Tuning a minibinder against a bacterial DUF3800 protein

The surface this binder covers runs across strands, helices and loops of a bacterial DUF3800 domain-containing protein, mixing aromatic and aliphatic side chains with charged ones. The binder has 78 residues and makes contact through two helices. Every structure here, and every rise, fall or tie in affinity, is computed rather than measured.

Target: MFFKFNKETKTEDLKLRDFDQIWTKFCFLDETGSLSNIHDPFFTVGILKLSQPYYLMSKIDYERRKRSFYDEMKFNKLSKKNLEFAKFAIGALFDTRSTYFYSYSVDKDGDYFKREFGSDPWRAYESLTLRLIKDAVLAPKEILILIADYAPAPPHIRYEVSVKKETNHLLGRLALAGVCRFDSRSNDLLQLVDLVIGTISYDLKSLCGVINGGSQYKKDLCGFLKNNLGAVDFKNGFRNRNFNIFVDKDMKARLPLDLSSGQNEKRPST

Starting binder: MEWRKDFNNFSSEEIQEALEILRIIERELREVKGDEERKEKLRFARKVVKAILRDYGTLLFIYRKSVELAEERERARR

Computed backbone of the complex, before any changes:
């Protein structure tokens, strides 16, 4: 049953005005930095939260038709062909009110990650997603519908059921009304999340010196996002009204020290 | 295709269950007389079920846009 409203346990403590403050938000989730790839030291999970996806999705759809551009937006496949559309999509995100982005980046080689998750990709993915939701994304009395692509789950575990069950159990309430899987190749908002988390991950990897040569297109999109945010880099995360980019303590310790310029703790945003 | 498999999370059975619950609530609201407390509880339940149905409408919109994008991409390959 998809709507598990239990009248016998909760209704006598609730009033009609309690439900005037409950609204559903749509969350598009993606991750980058494969948990099983030993050559990729970082893992980033990101969530784009919207109350009404109609406007942003329609704006991207309209521009695809206008340009006759139907290729997947994917950070790792940025090229001359698709860079300008990727910039359009990120620009559309910044031009759309009531959109919120949250991400958490961790060092897979850090003491915290190894201690908490061992080498279990499913445990790590589920726990980091839950942490991001619990600690940053979810507001009081808010209910989320989570839209995600494929997850690194064992073949006989349904991602959408497990994430919903574990989240609601831990929080002791209906926090996730549903977890829906979409093919990201056919979902513009999942592709938009991929671009943003890819840019964040690229910046962190560049600061750690693990990118050789790099791509001019990835660098360009990374600069575009940082310019729109007013951010110099993401080594200490970034926070403004709509963006909450968190970087784990172990990752900060891995980043190069710049004793000649000092640490920049101030955000340029207004 | 894989995106059609993912759409199974919005089964018509779940939508029909919510519509049936709404129909029952609407019938009870027409039949209740003089019990204002029961009326208020039924109005509350109706508000919740309608909000849930609205959310399914939004999910159907998202799904339809995903299908349209997949179809346009296939046409562009030809």
């Amino acid at each position: 049953m998809f709507f598990k409203f239990n009248k016998e346990t909760k209704t006598e403590d609730l009033k009609l005005r309690d439900f005037d403050q409950i609204w559903t938000k749509f969350c598009f989730l993606d991750e980058t930095g494969s948990l099983s790839n030993i050559h990729d030291p970082f893992f980033t999970v990101g969530i784009l939260k919207l109350s009404q996806p109609y406007y942003l999705m329609s704006k991207i759809d309209y521009e695809r038709r206008k340009r006759s551009f139907y290729d997947e937006m994917k950070f790792n496949k940025l090229s001359k062909k698709n860079l300008e559309f990727a910039k359009f999509a990120i620009g559309a995100l910044f031009d759309t009110r009531s959109t919120y982005f949250y991400s958490y980046s961790v060092d897979k080689d850090g003491d915290y990650f190894k201690r908490e998750f061992g080498s279990d990709p499913w445990r790590a993915y589920e726990s980091l997603t839950l942490r991001l939701i619990k600690d940053a994304v979810l507001a009081p009395k808010e209910i989320l519908i989570l839209i995600a692509d494929y997850a690194p789950a064992p073949p006989h575990i349904r991602y959408e059921v497990s994430v919903k069950k574990e989240t609601n159990h831990l929080l002791g309430r209906l926090a996730l009304a549903g977890v829906c899987r979409f093919d990201s190749r056919s979902n513009d908002l999942l592709q938009l999340v991929d671009l943003v988390i890819g840019t964040i991950s690229y910046d962190l990897k560049s600061l750690c010196g693990v990118i050789n040569g790099g791509s001019q297109y990835k660098k360009d999109l990374c600069g575009f996002l940082k310019n729109n945010l007013g951010a110099v880099d993401f080594k200490n995360g970034f926070r403004n009204r709509n963006f909450n980019i968190f970087v784990d303590k172990d990752m900060k310790a891995r980043l190069p020290l710049d004793l000649s310029s000092g640490q920049n703790e101030k955000r340029p945003s207004t | 295709m894989e995106w059609r498999k993912d759409f199974n999370n919005f089964s018509s059975e779940e939508i029909q269950e919510a519509l049936e619950i709404l129909r029952i609530i609407e019938r009870e609201l027409r039949e209740v007389k003089g019990d204002e407390e029961r009326k208020e509880k039924l109005r509350f339940a109706r508000k919740v079920v309608k909000a849930i149905l609205r959310d399914y409408g939004t999910l159907l919109f998202i799904y339809r846009k995903s299908v349209e994008l997949a179809e346009e991409r296939e046409r562009a390959r030809r």

All mutations are in the binder. Each mutant is built on and compared with the baseline, the best design so far.

What does E40M+D55K+R73N do? Result: predicted affinity is lower, and the binder cannot be placed reliably. In the baseline, binder D55 hydrogen-bonds to target T24 beside F26 and I145, where a long lysine may fit poorly. Binder R73 lies against target Y70 and bonds to the R185 backbone, while binder E40 only grazes the target.

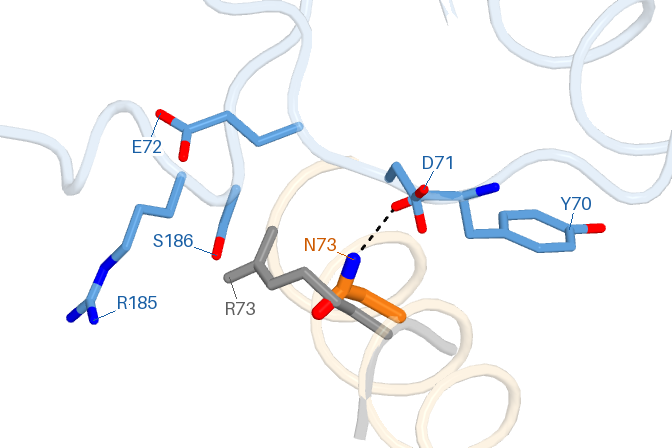
R73N near target Y70, R185 and S186, with the old side chain gray, the new one orange and target residues blue. Only one of the repeated predictions is pictured each time, with dashes for its possible hydrogen bonds; the text goes by what most predictions agree on, which may be fewer bonds.

How does S66D+R73F fare? Result: the predicted effect is strongly negative. No dependable structure emerges, but binder S66 normally sits against target F182 and S186, so aspartate could put a charge against an aromatic ring. Phenylalanine also lacks the hydrogen-bonding group of binder R73.

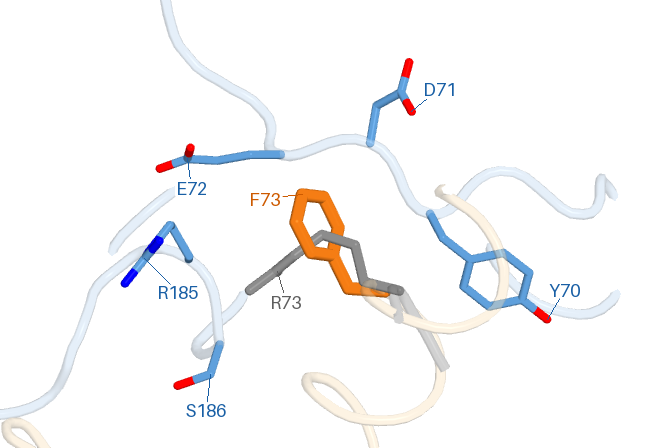
R73F beside target Y70, R185 and S186.

What about F10T+K65L? Result: predicted affinity is lower, with the binding mode unresolved. The mutant gives up the ring that binder F10 rests on target C180 and the charge that pairs binder K65 with target D61. Either loss could matter.

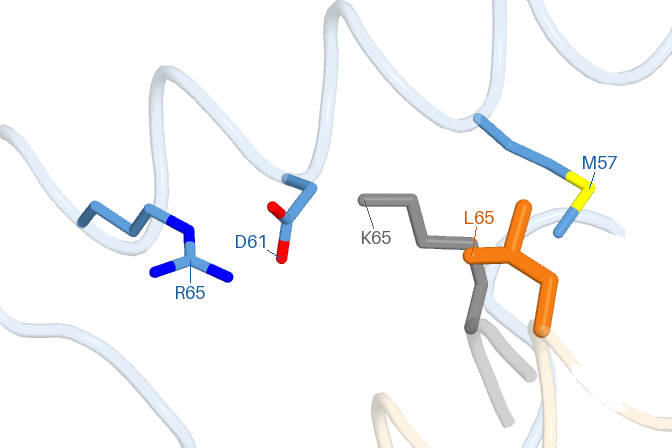
K65L with target M57, D61 and R65.

What happens with E14D+I15R+E17D, all in the first helix? Result: the predicted effect is negative, and the complex is uncertain. Binder E17 contacts target F2, E14 only brushes it, and I15 has no consistent partner. Such sparse contacts do not explain the drop.

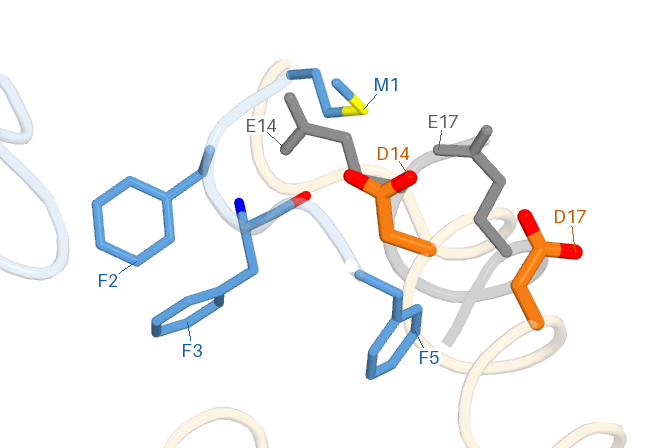
E14D and E17D near target M1, F2, F3 and F5.

Does N9R+Y63L+L69M change the picture? Result: predicted affinity is much lower, with no trustworthy placement. Binder Y63 normally meets target F182, and binder L69 nestles among target R64, Y70 and S186, so both patches may be disturbed. The new arginine might also repel target R158, which binder N9 grazes.

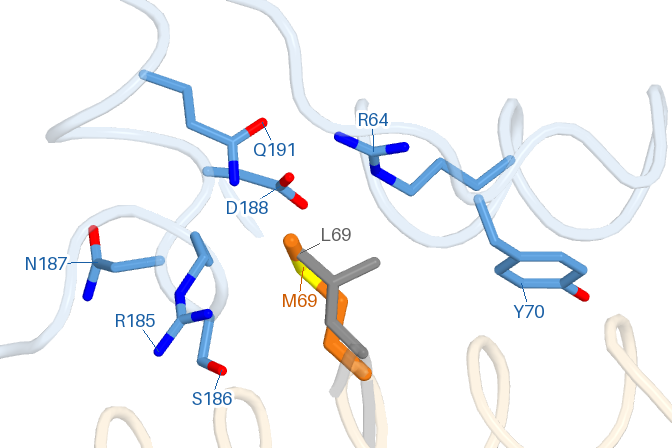
L69M among target R64, Y70 and S186.

How does E17Y+L69F+E72M compare? Result: predicted affinity is essentially unchanged, so the baseline stays. Binder F69 keeps the leucine's partners and also reaches target D188 and Q191, while binder M72 still touches target Y70. Binder Y17, however, loses contact with target F2. There appears to be room for a ring at 69, though the mutant gains nothing overall.

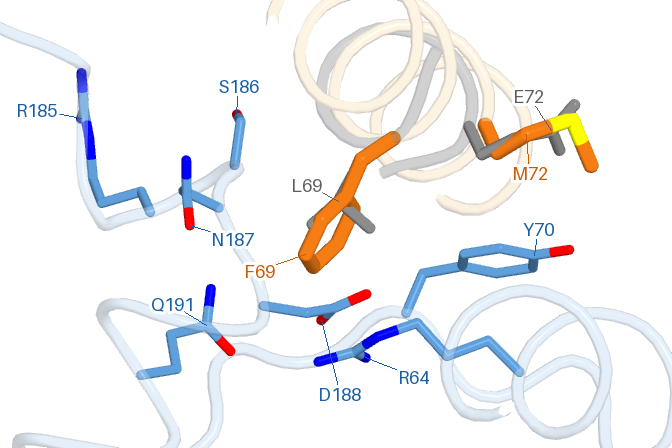
L69F and E72M with target R64, Y70, D188 and Q191.

And E2A+F61E? Result: the predicted effect is negative, and the model settles on no clear arrangement. Binder F61 lies against target Y54 and M57, a greasy surface that probably suits glutamate poorly. Alanine also cannot make the side-chain hydrogen bond from binder E2 to target Y150.

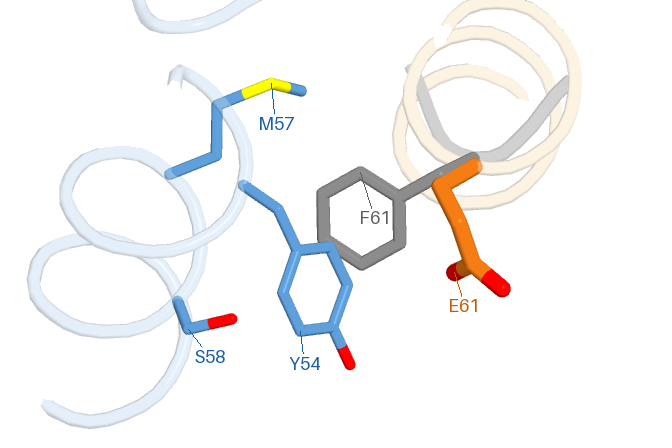
F61E next to target Y54, M57 and S58.

What comes of E40L+D55E? Result: predicted affinity falls, and the binder's position is in doubt. Glutamate keeps the charge of binder D55 but adds length against target T24, F26 and I145. As with lysine, crowding is plausible, though both mutants also alter binder position 40.

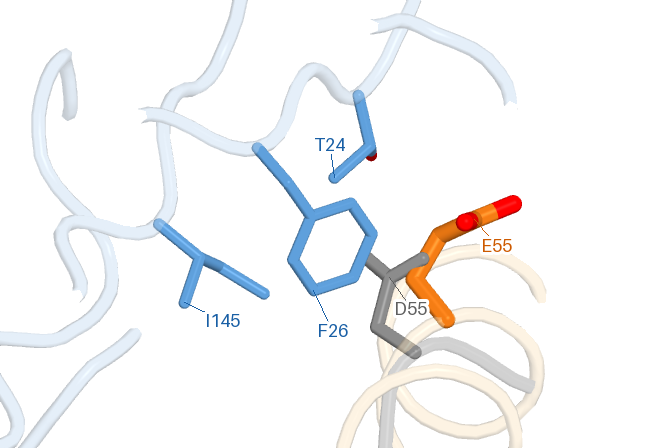
D55E facing target T24, F26 and I145.

How does V48A+I62F+R73I do? Result: predicted affinity is far lower, without a credible complex. Binder I62 is enclosed by target F28, P53, M57 and F182, a pocket that phenylalanine may overfill. Binder R73 also loses its polar tip and V48, which has no stable target contact, shrinks, so the cause is uncertain.

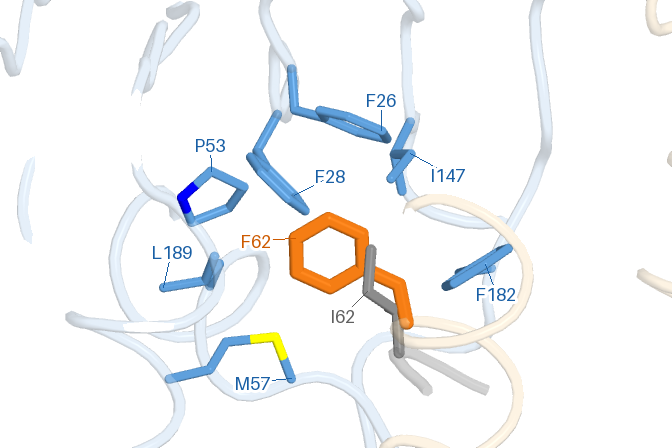
I62F surrounded by target F26, F28, P53, M57 and F182.

What is the effect of E17D+G57D? Result: the predicted effect is about neutral, and neither mutation is kept. Binder D57 gains a hydrogen bond to target Y54, which glycine only skimmed. Meanwhile binder D17 loses target F2, binder D55 loses target F26, and binder Y63 loses target F182. Gains and losses may cancel.

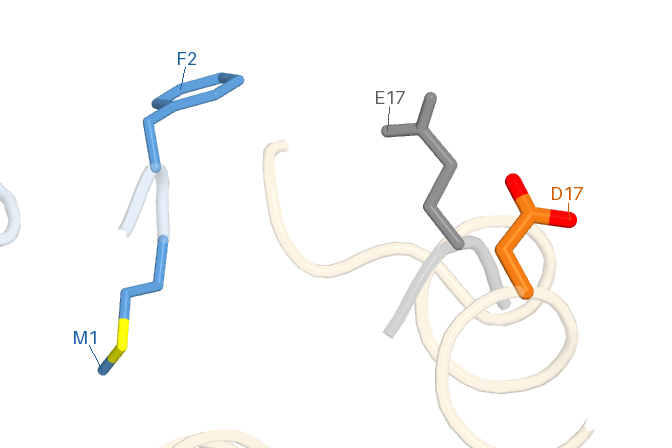
E17D near target M1 and F2.

Does E13T+K47R make a difference? Result: predicted affinity barely moves, leaving the baseline in place. Binder R47 preserves the lysine's salt bridge to target D20 and adds packing there, while position 13 makes no lasting contact either way. The binder shifts, bringing its W3 onto target F182 and taking its Y63 off. Either positive side chain seems workable at 47.

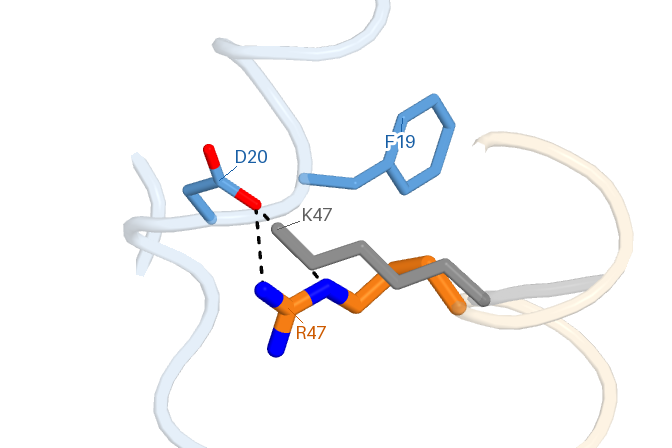
K47R with target F19 and D20.

What does Y63W+S66H bring? Result: the predicted effect is negative, and the geometry is unreliable. Binder Y63 and S66 both touch target F182, so enlarging them together may ask for more space than exists.

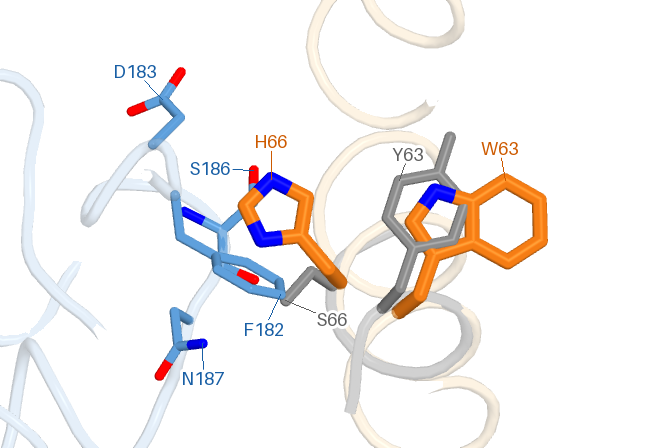
S66H and Y63W near target F182, S186 and N187.

How about E17Q+L69I? Result: predicted affinity is lower, with no firm placement. Earlier mutants lost the contact between binder position 17 and target F2 at little net cost, which casts suspicion on L69I. Isoleucine branches close to the backbone and may fit against target R64 and Y70 less well than leucine or phenylalanine.

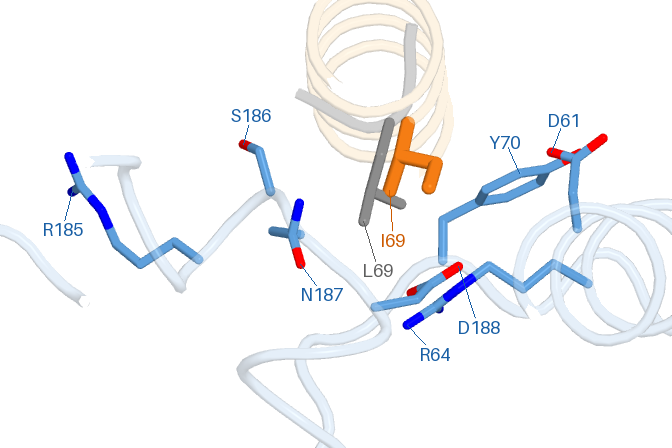
L69I among target R64, Y70 and S186.

What happens with F10Q+F61W+S66T? Result: predicted affinity is much higher, and this becomes the baseline. Binder Q10 trades packing on target C180 for a hydrogen bond to the V179 backbone. Binder W61 offers target Y54 and M57 a broader ring. Binder T66 stays against target F182 and S186, but now touches N187 and hydrogen-bonds there instead of to S186.

Elsewhere, binder W3 settles on target Y150 and F182, and binder D6 leaves target R181 to bond with Y150. Threonine may suit 66 because it remains small and neutral, unlike aspartate or histidine, but no single mutation can take the credit.

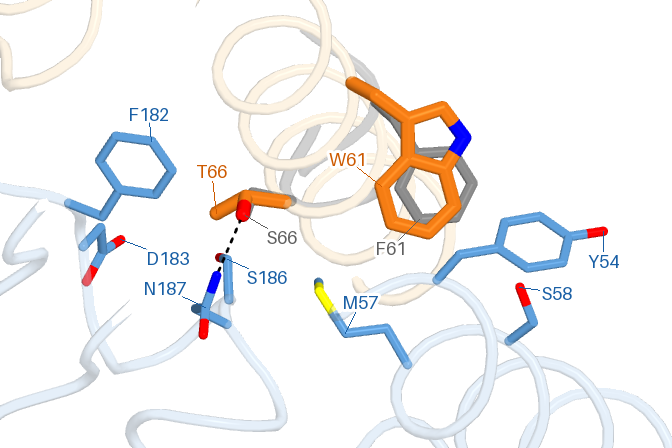
S66T and F61W with target Y54, M57, F182, S186 and N187.

Where does F44Y+D55A lead? Result: the predicted effect is strongly positive, and both mutations join the baseline. The ring at binder position 44 moves from target F19 to F5. Binder A55 gives up the hydrogen bond to target T24 but still touches T24 and F26. Binder K47 and V48 now reach target I22, and K47 bonds to the D20 backbone.

A small, uncharged residue at 55 may let the helix seat more closely, consistent with the lower predicted affinity of the lysine and glutamate mutants. The tyrosine's share cannot be separated out.

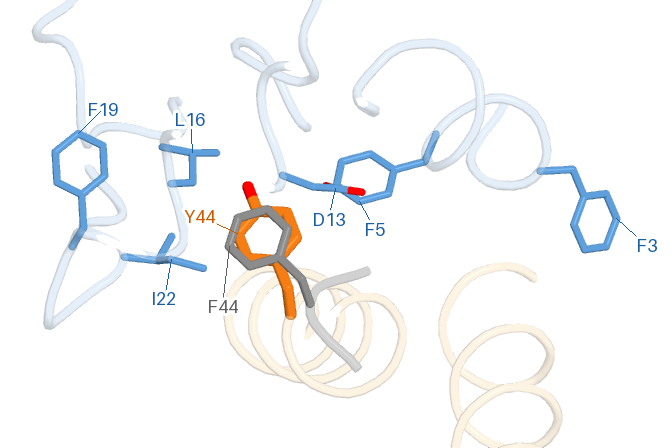
F44Y near target F3, F5, F19 and I22.

What does I21K+Y56F+R73Q do? Result: predicted affinity is about level, and the baseline stands. Binder K21 loses the isoleucine's contacts with target F2 and F3. Binder F56 still touches target I145 but loses the tyrosine's bond to the A177 backbone. Binder Q73 retains target Y70 and R185 and adds hydrogen bonds to the Y70 backbone and S186, perhaps compensating. Arginine thus seems replaceable at 73, where a long polar side chain may be enough.

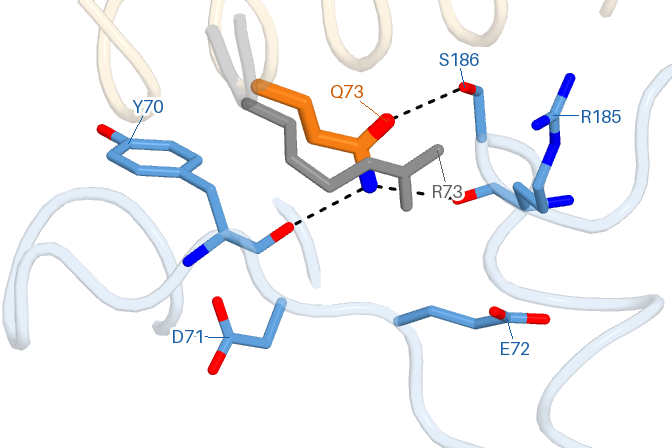
R73Q with target Y70, R185 and S186.

The best design overall is F10Q+F44Y+D55A+F61W+S66T, with a confidently modelled interface and much higher predicted affinity than the start.

Final binder: MEWRKDFNNQSSEEIQEALEILRIIERELREVKGDEERKEKLRYARKVVKAILRAYGTLLWIYRKTVELAEERERARR

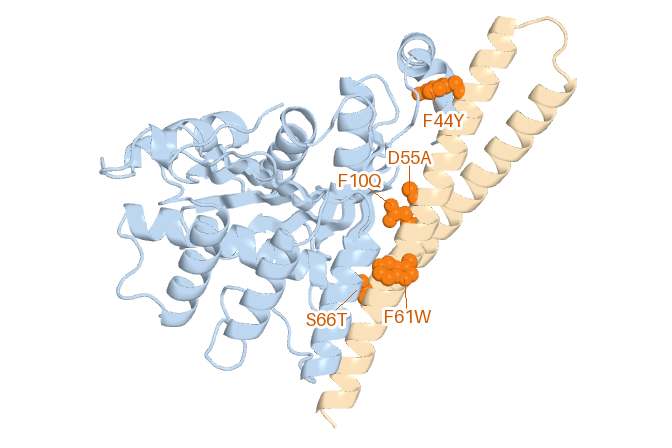
The whole final complex, with the target pale blue, the binder pale orange and side chains that differ from the start as orange spheres.

So what does this target want? The predictions favor a closely fitted, largely nonpolar face on the binder's second helix. Binder A55, T58, L59 and I62 cover the patch formed by target F26, F28, P53, I145 and I147. Position 55 fares best small and uncharged, and 62 as isoleucine. Around them, the favored design has aromatic rings at binder 44, 61 and 63, facing target F5, Y54 and M57, and F182 respectively, with a small, neutral hydroxyl residue at 66.

Toward the edges, the predictions favor glutamine at binder 10 for the target V179 backbone, a positive residue at 47 near target D20, and lysine at 65 for target D61. Leucine or phenylalanine serves at binder 69, and arginine or glutamine at 73. They argue against long charged residues at 55, acids at 61 or 66, extra bulk at 62 or at 63 and 66 together, and nonpolar residues at 73. Since every mutant combines mutations, each of these preferences is an inference.